Variants of a minibinder against high-potential iron-sulfur protein

A glutamate on a short helix was the most distinctive residue of the site on the target, high-potential iron-sulfur protein. It placed a negative charge beside the largely nonpolar face of the target's N-terminal helix. The binder was a helical minibinder of 77 residues. All structures and outcomes described here were computed, and none was measured experimentally.

Target sequence: MKKLFENFRNFINEVKNLVCPPATQDLELNTKNRDAAVQAEHIQYGPLNVDEPGDYWQNIAQAWNTTEEAARKSLCGNCVAFDISPRMKECMPGETSDKDGELGYCWMHHFKCHSARSCRTWAKGGPINKDSKSEEWQSKSPFGKKDDLKEA

Starting binder sequence: MEELIREIRRDRREIRRKYPSYKDRRKAYEELFEKFVEKAEKLAPEYPSEEDFEDALNEALEKIFTLSSDSDDYYYQ

Predicted complex (target, then binder):
Amino acid sequence: MKKLFENFRNFINEVKNLVCPPATQDLELNTKNRDAAVQAEHIQYGPLNVDEPGDYWQNIAQAWNTTEEAARKSLCGNCVAFDISPRMKECMPGETSDKDGELGYCWMHHFKCHSARSCRTWAKGGPINKDSKSEEWQSKSPFGKKDDLKEA
Amino acid sequence: MEELIREIRRDRREIRRKYPSYKDRRKAYEELFEKFVEKAEKLAPEYPSEEDFEDALNEALEKIFTLSSDSDDYYYQ
């Protein structure tokens, strides 16, 4: 019983002390960052309608000089910057899953991405599904560099 | 115990969905912990000893209430 209360208390303290990305806590900021990623020529986050993508995959494939079949395999859901770690999930309250996938935090563009979408800055090696990797990305990003200053 | 773990993990996800505010979520997590303990104590007769039951409880809590767990959460979706 003592270990049970200690384990739960540690969990509550971890939740309390989480440093969550601002866009996970501010819907307007998330929408602003997402819309910027949609409109930026070098990012082109999409497709906005996953079931009716139009020519999105043709455009991405052309940008990557590859086939549409290959391009469709490079999704936010497997992107090196896509964070679905337990700590990041606690940062994202509310509904985060649907019939097509789930939301994750993108460390490249700083908004909640849908796992079935993509963008031109996609890179292999994800998703981030462990807290240690999530903390590593946070320590290296402009958002989370404060811990770098403790070395002395 | 596995069935109870799945129930409580589902409840934890619902708390996260329902309560965007940390203050409200904390209270709900505390109530969920009490629910877990109450239901888990009903399973105690199924274990050979108190030590085996306590070990099972600690393992269950690590699967339910931790941010430092590995990627098990996304495999249960």
């Amino acid at each position: 019983m003592k270990k049970l209360f200690e384990n739960f208390r540690n969990f509550i303290n971890e939740v309390k002390n989480l440093v969550c990305p601002p866009a996970t806590q501010d819907l307007e900021l998330n929408t602003k960052n997402r819309d910027a990623a949609v409109q930026a020529e070098h990012i082109q986050y999409g497709p906005l309608n996953v079931d009716e993508p139009g020519d999105y995959w043709q455009n991405i494939a052309q940008a990557w000089n590859t086939t549409e079949e290959a391009a469709r395999k490079s999704l936010c859901g497997n992107c090196v910057a896509f964070d679905i770690s337990p700590r990041m999930k606690e940062c994202m309250p509310g509904e985060t899953s649907d019939k097509d996938g789930e939301l994750g935090y993108c460390w490249m563009h700083h908004f909640k991405c849908h796992s079935a979408r993509s963008c031109r800055t996609w890179a292999k090696g994800g998703p981030i599904n462990k807290d240690s990797k999530s903390e590593e990305w946070q320590s290296k990003s402009p958002f989370g560099k404060k811990d770098d200053l403790k070395e002395a | 115990m596995e069935e109870l773990i799945r129930e409580i993990r589902r409840d934890r996800r619902e708390i996260r969905r329902k309560y965007p505010s940390y203050k409200d979520r904390r209270k709900a997590y505390e109530e969920l912990f009490e629910k877990f303990v109450e239901k888990a104590e009903k399973l105690a007769p199924e274990y050979p000893s108190e030590e085996d039951f306590e070990d099972a409880l600690n393992e269950a809590l690590e699967k339910i209430f931790t941010l430092s767990s590995d990627s098990d959460d996304y495999y249960y979706q």

In the starting model, binder helix 2 lay along the target's N-terminal helix and also reached the glutamate, Glu90. Binder helices 1 and 3 and nearby loops completed the interface. Each step mutated the incumbent, meaning the best design up to that point, and was compared with it.

Step 1 changed Tyr22 to Pro at the start of binder helix 2, and predicted affinity improved over the starting design. The tyrosine had rested against target Val15 and Lys16, whereas the proline met Leu18 and Cys20 in the loop beyond them. Proline is often well suited to the first turn of a helix, and its compact ring may also have fitted this nonpolar patch. The variant became the incumbent.

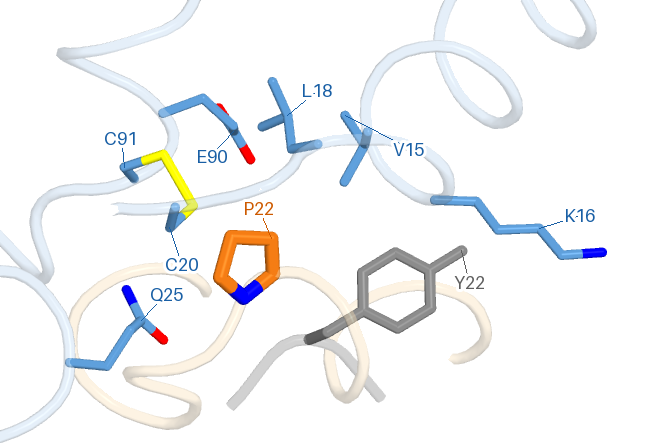
Binder Tyr22 to Pro, with the old side chain in gray, the new one in orange and target residues, including Val15, Lys16, Leu18 and Cys20, in blue. Here and below, any dashes link polar atoms that lie close in one sampled model; some don't hold up in repeat predictions, and the text doesn't count them.

In the Tyr29 to Arg variant of step 2, modelled binding was far weaker than in the incumbent. From binder helix 2, the tyrosine had contacted target Phe8, Phe11, Ile12 and Val15 while hydrogen bonding to Glu90. The variant could not be placed reliably on the target and was dropped. Although arginine can pair with glutamate, its charge was probably a poor match for the surrounding nonpolar residues.

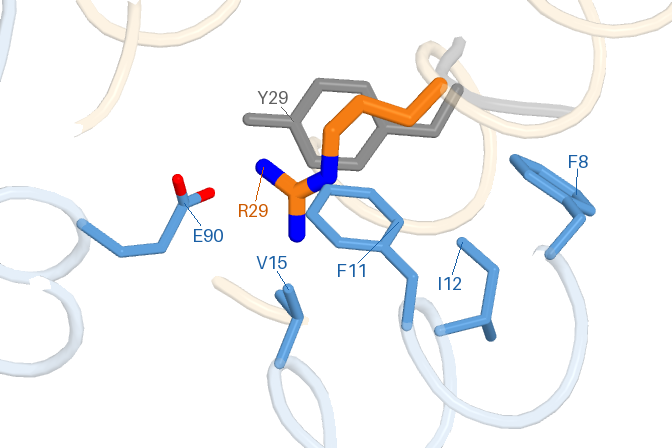
Tyr29 to Arg, laid onto the earlier pose, with target Phe8, Phe11, Ile12, Val15 and Glu90.

In step 3, Asp73 to Tyr made predicted binding no different to any clear degree. The aspartate, in binder helix 4, had no consistent contact with the target, while the tyrosine reached target Ile84 and Glu102. These contacts outside the main site brought no evident benefit, and Asp73 was kept.

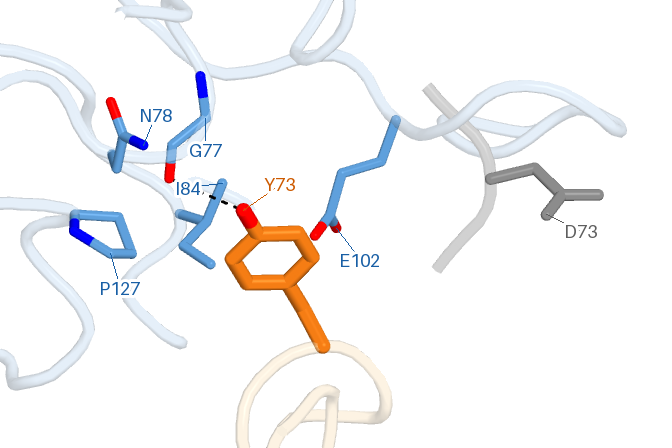
Asp73 to Tyr, with the old binder laid onto the new pose, near target residues including Ile84 and Glu102.

In step 4, Ser21 to Asn together with Tyr29 to Arg made for a far worse predicted binder. Ser21, in the loop before binder helix 2, had only grazed target Gln25, whereas Tyr29 had linked the target's nonpolar face to Glu90. No dependable bound arrangement emerged, and neither mutation was kept. Arg29 alone had produced a similar loss, so the effect of Asn21 remained unknown.

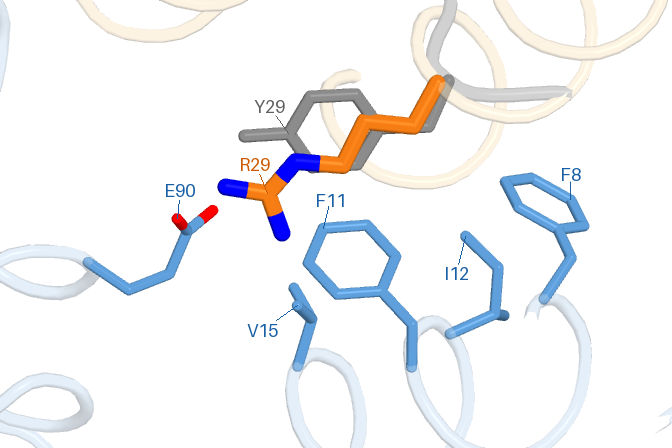
Tyr29 to Arg in the double variant, laid onto the earlier pose, with target Phe8, Phe11, Ile12, Val15 and Glu90.

Once Asp73 to Arg was introduced in step 5, binding was expected to stay about level with the incumbent. Neither side chain held a lasting contact with the target, so the reversed charge on helix 4 presumably had little to act on. The incumbent was unchanged.

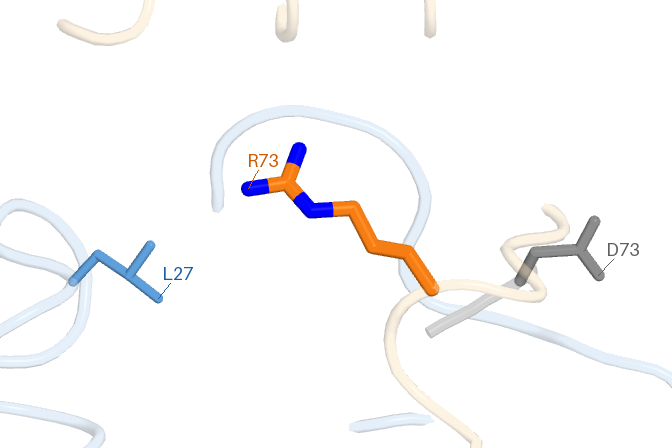
Asp73 to Arg, with the old binder laid onto the new pose and target Leu27 shown.

After Arg26 to Trp and Phe33 to Ile in step 6, both in binder helix 2, predicted binding deteriorated. Trp26 kept the arginine's contact with target Ile12 and added Lys16. Phe33 had covered target Leu4, Phe5 and Phe8, but the smaller isoleucine reached only Phe8. The binder also shifted, bringing its Pro22 against target Val15. Reduced packing at position 33 was a plausible cause, although neither mutation was tested alone. Both were discarded.

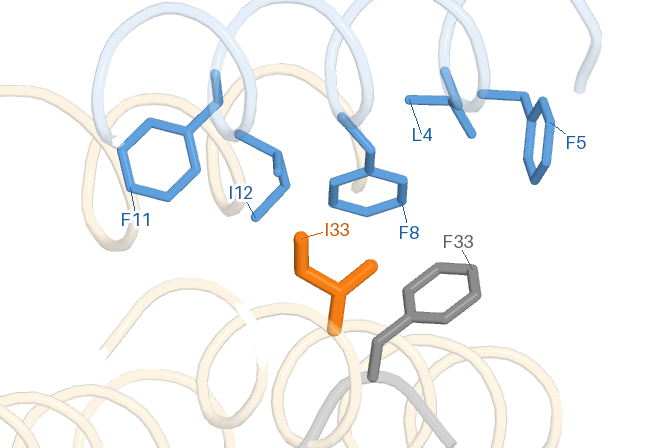
Phe33 to Ile, with target Leu4, Phe5, Phe8, Phe11 and Ile12.

Step 7 changed Arg25 to Met, and computed affinity fell sharply relative to the incumbent. This helix 2 arginine had formed a salt bridge with target Glu90 and a hydrogen bond to its backbone. Methionine has a long side chain but can supply neither interaction, which probably explained why the variant had no well-defined position on the target. Arg25 stayed.

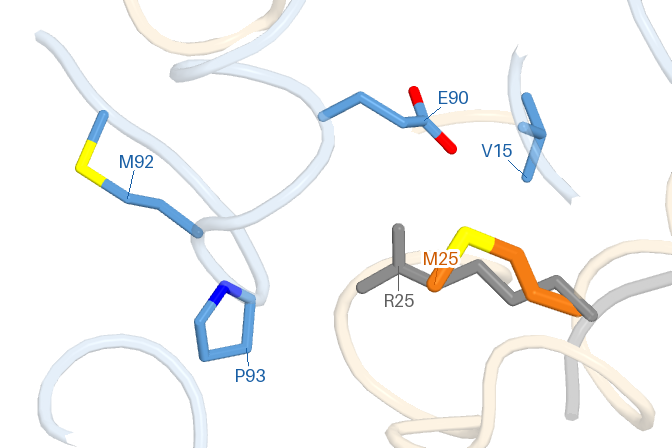
Arg25 to Met, laid onto the earlier pose, with target Val15, Glu90, Met92 and Pro93.

In the Asp73 to Asn variant of step 8, modelled binding was about as strong as in the incumbent. The mutation removed a charge from helix 4 with little change in shape, and neither residue engaged the target steadily. It was not carried forward.

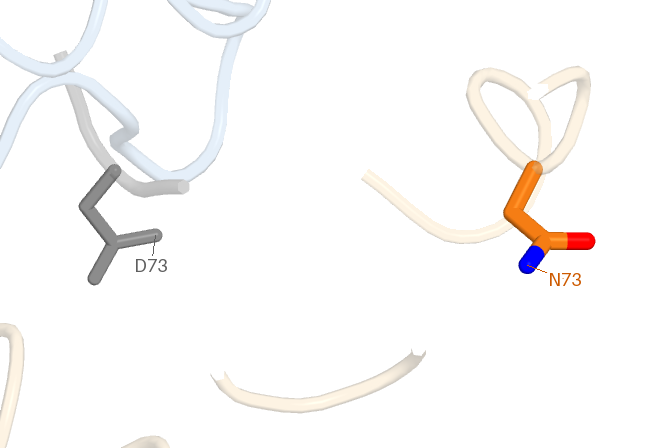
Asp73 to Asn, with the old binder laid onto the new pose and no target residue close enough to be drawn.

In step 9, Tyr74 to Trp made little difference to predicted binding. This neighbouring position in binder helix 4 lacked a stable target contact before and after, so the larger ring apparently found no useful surface to cover. Tyr74 was kept.

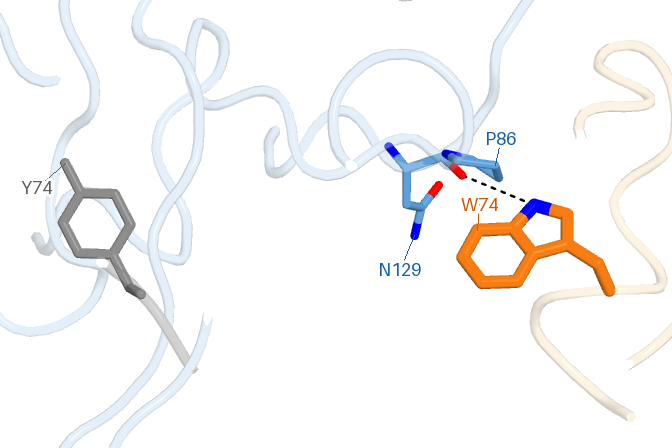
Tyr74 to Trp, with the old binder laid onto the new pose and target Pro86 and Asn129 shown.

Against the target, Phe65 to Ala in step 10 made for a much poorer predicted binder. From the loop after binder helix 3, the phenylalanine had nestled against target Phe8 and Phe11. With alanine, the placement of the binder became uncertain. Cutting the side chain back to a methyl group probably left a gap in this aromatic cluster, and the mutation was dropped.

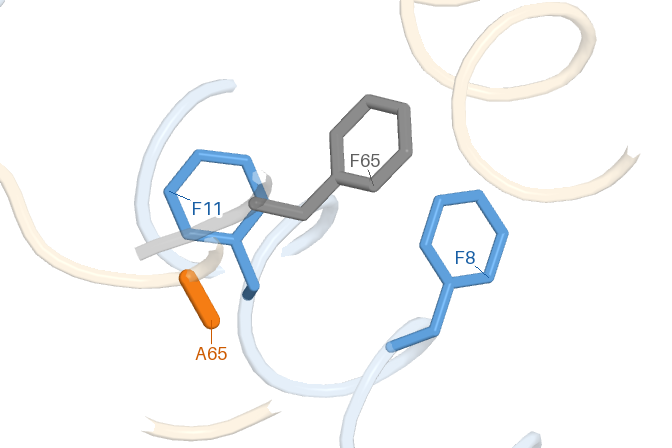
Phe65 to Ala, with target Phe8 and Phe11.

Once Arg12 to Leu and Arg25 to Leu were combined in step 11, binding was expected to decrease greatly relative to the incumbent. Arg12, in binder helix 1, had lain against target Phe11, and both arginines had formed salt bridges with target Glu90. The variant gave no reliable complex and was set aside. Loss of charge pairing was a likely reason, but the share due to Arg12 was unclear, since replacing Arg25 alone had already been very costly.

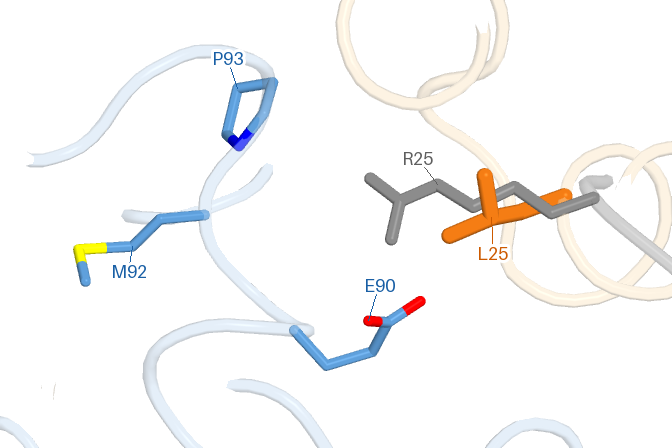
Arg25 to Leu, laid onto the earlier pose, with target Glu90, Met92 and Pro93.

After Arg25 to Tyr and Phe33 to Met in step 12, computed binding deteriorated severely. These helix 2 mutations removed a positive partner of target Glu90 and the ring that had covered target Leu4, Phe5 and Phe8. The model was too uncertain to assign new contacts. The result agreed with the other replacements of Arg25, although Met33 may have contributed, and the incumbent stood.

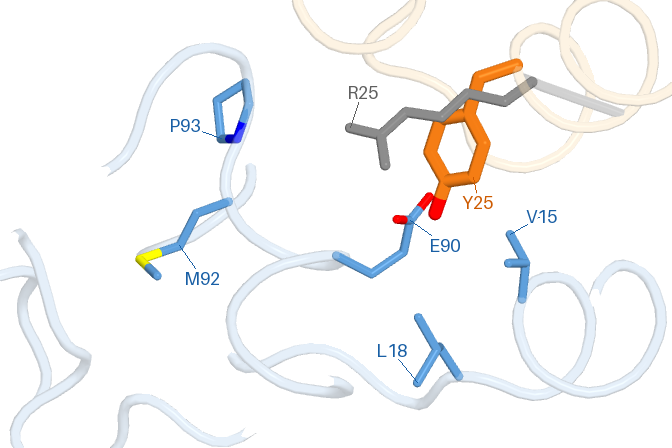
Arg25 to Tyr, laid onto the earlier pose, with target Val15, Leu18, Glu90, Met92 and Pro93.

Step 13 changed Tyr74 to Arg, and predicted affinity was roughly retained. Neither residue settled against the target from helix 4. Elsewhere, binder Tyr76 gained contact with target Glu102 and binder Arg17 lost contact with target Gly94, with no clear net effect. The mutation was not adopted.

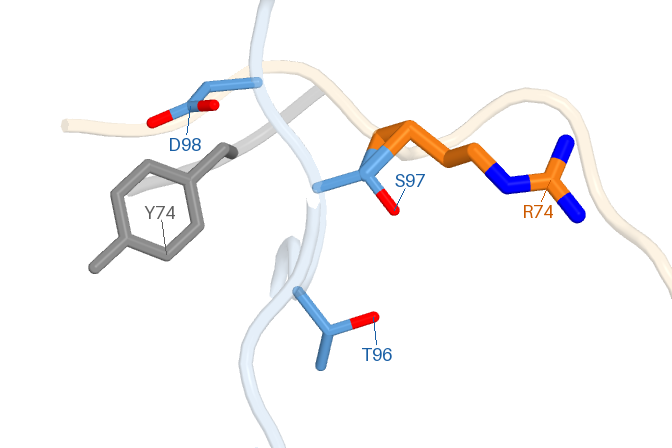
Tyr74 to Arg, with the old binder laid onto the new pose and target Thr96, Ser97 and Asp98 shown.

In the Arg26 to Ile variant of step 14, modelled binding was far stronger than in the incumbent. The helix 2 arginine had touched only target Ile12, while the isoleucine fitted against Ile12, Val15 and Lys16. Binder Ser21 also gained a backbone hydrogen bond to target Gln25. A branched nonpolar side chain probably suited this patch, and removing a positive charge near Lys16 may have helped. Tryptophan had also removed that charge in step 6, where its bulk or the accompanying mutation could have masked any benefit. The variant, carrying Pro22 and Ile26, became the incumbent.

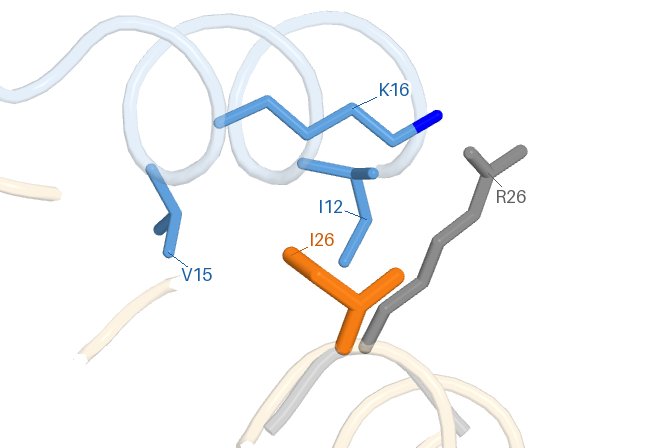
Arg26 to Ile, with target Ile12, Val15 and Lys16.

In step 15, Arg16 to Trp made predicted binding weaker. The arginine, in binder helix 1, had leaned on target Pro93 and hydrogen bonded to the backbone of Gly94, whereas the tryptophan merely brushed Glu90, Pro93 and Gly94. Binder Pro20 and Ser21 lost their backbone hydrogen bonds to target Gln25, although binder Glu41 gained contact with target Met1 and binder Asn58 a hydrogen bond to target Asn7. The rigid indole was probably less able than arginine to reach the backbone of this target loop. Arg16 was kept.

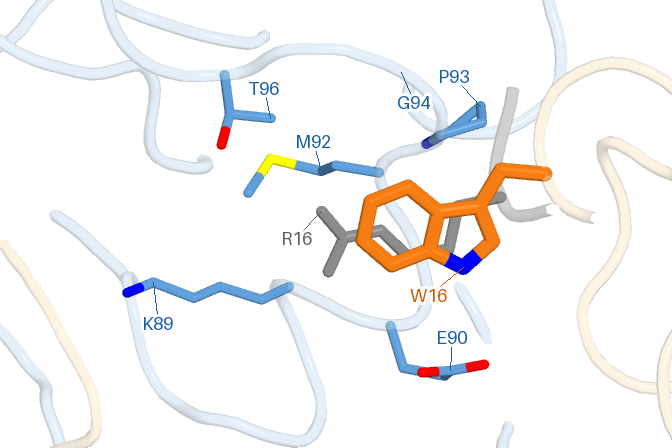
Arg16 to Trp, with target Lys89, Glu90, Met92, Pro93, Gly94 and Thr96.

In step 16, Leu61 to His together with Ser68 to Gly made for a better predicted binder. In binder helix 3, His61 kept the leucine's contacts with target Leu4 and Asn7 and added Phe8. In the following loop, Ser68 had grazed target Pro86, and the glycine lightly touched both Pro86 and Lys89. Binder Arg16 gained contact with target Glu90 and a hydrogen bond to the Met92 backbone, binder Glu41 met target Met1, and binder Asn58 left target Lys3. The histidine ring may have extended the aromatic cluster, or glycine may have let the loop adjust, but their effects were not separated. Both were carried forward.

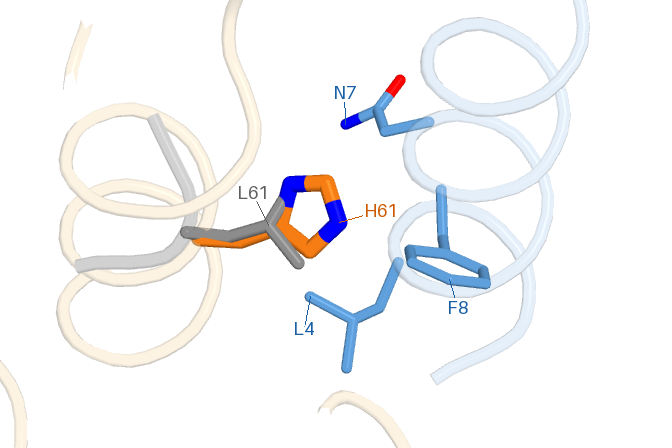
Leu61 to His, with target Leu4, Asn7 and Phe8.

The best design of the series combined Tyr22 to Pro, Arg26 to Ile, Leu61 to His and Ser68 to Gly. It was predicted to bind far better than the starting design, and its interface was modelled with confidence.

Final binder sequence: MEELIREIRRDRREIRRKYPSPKDRIKAYEELFEKFVEKAEKLAPEYPSEEDFEDALNEAHEKIFTLGSDSDDYYYQ

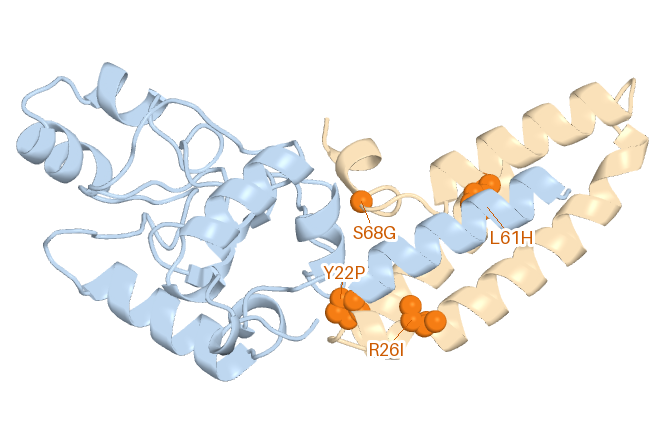
The whole final complex, with the target in pale blue, the binder in pale orange and the side chains that differ from the start as orange spheres.

Overall, the predictions favored a binder that met target Glu90 with positive charge and hydrogen bond donors. Binder Arg25 and Arg12 supplied the salt bridges, with the evidence clearest for Arg25, while Arg16 bonded to the target backbone at Lys89, Met92 and Gly94. Binder Tyr29 joined this polar region to the nonpolar one, offering a hydroxyl to Glu90 and a ring to the target's N-terminal helix.

Along that helix, the predictions favored aromatic rings at binder positions 33 and 65, a branched nonpolar side chain at 26 and proline at 22, with His61 and Gly68 supported only as a pair. They argued against uncharged replacements for Arg25, arginine at 29, alanine at 65 and tryptophan at 16, and more tentatively against replacing Phe33, which was never mutated alone. Binder positions 73 and 74 lay outside the main interface and offered no predicted gain from any side chain tried.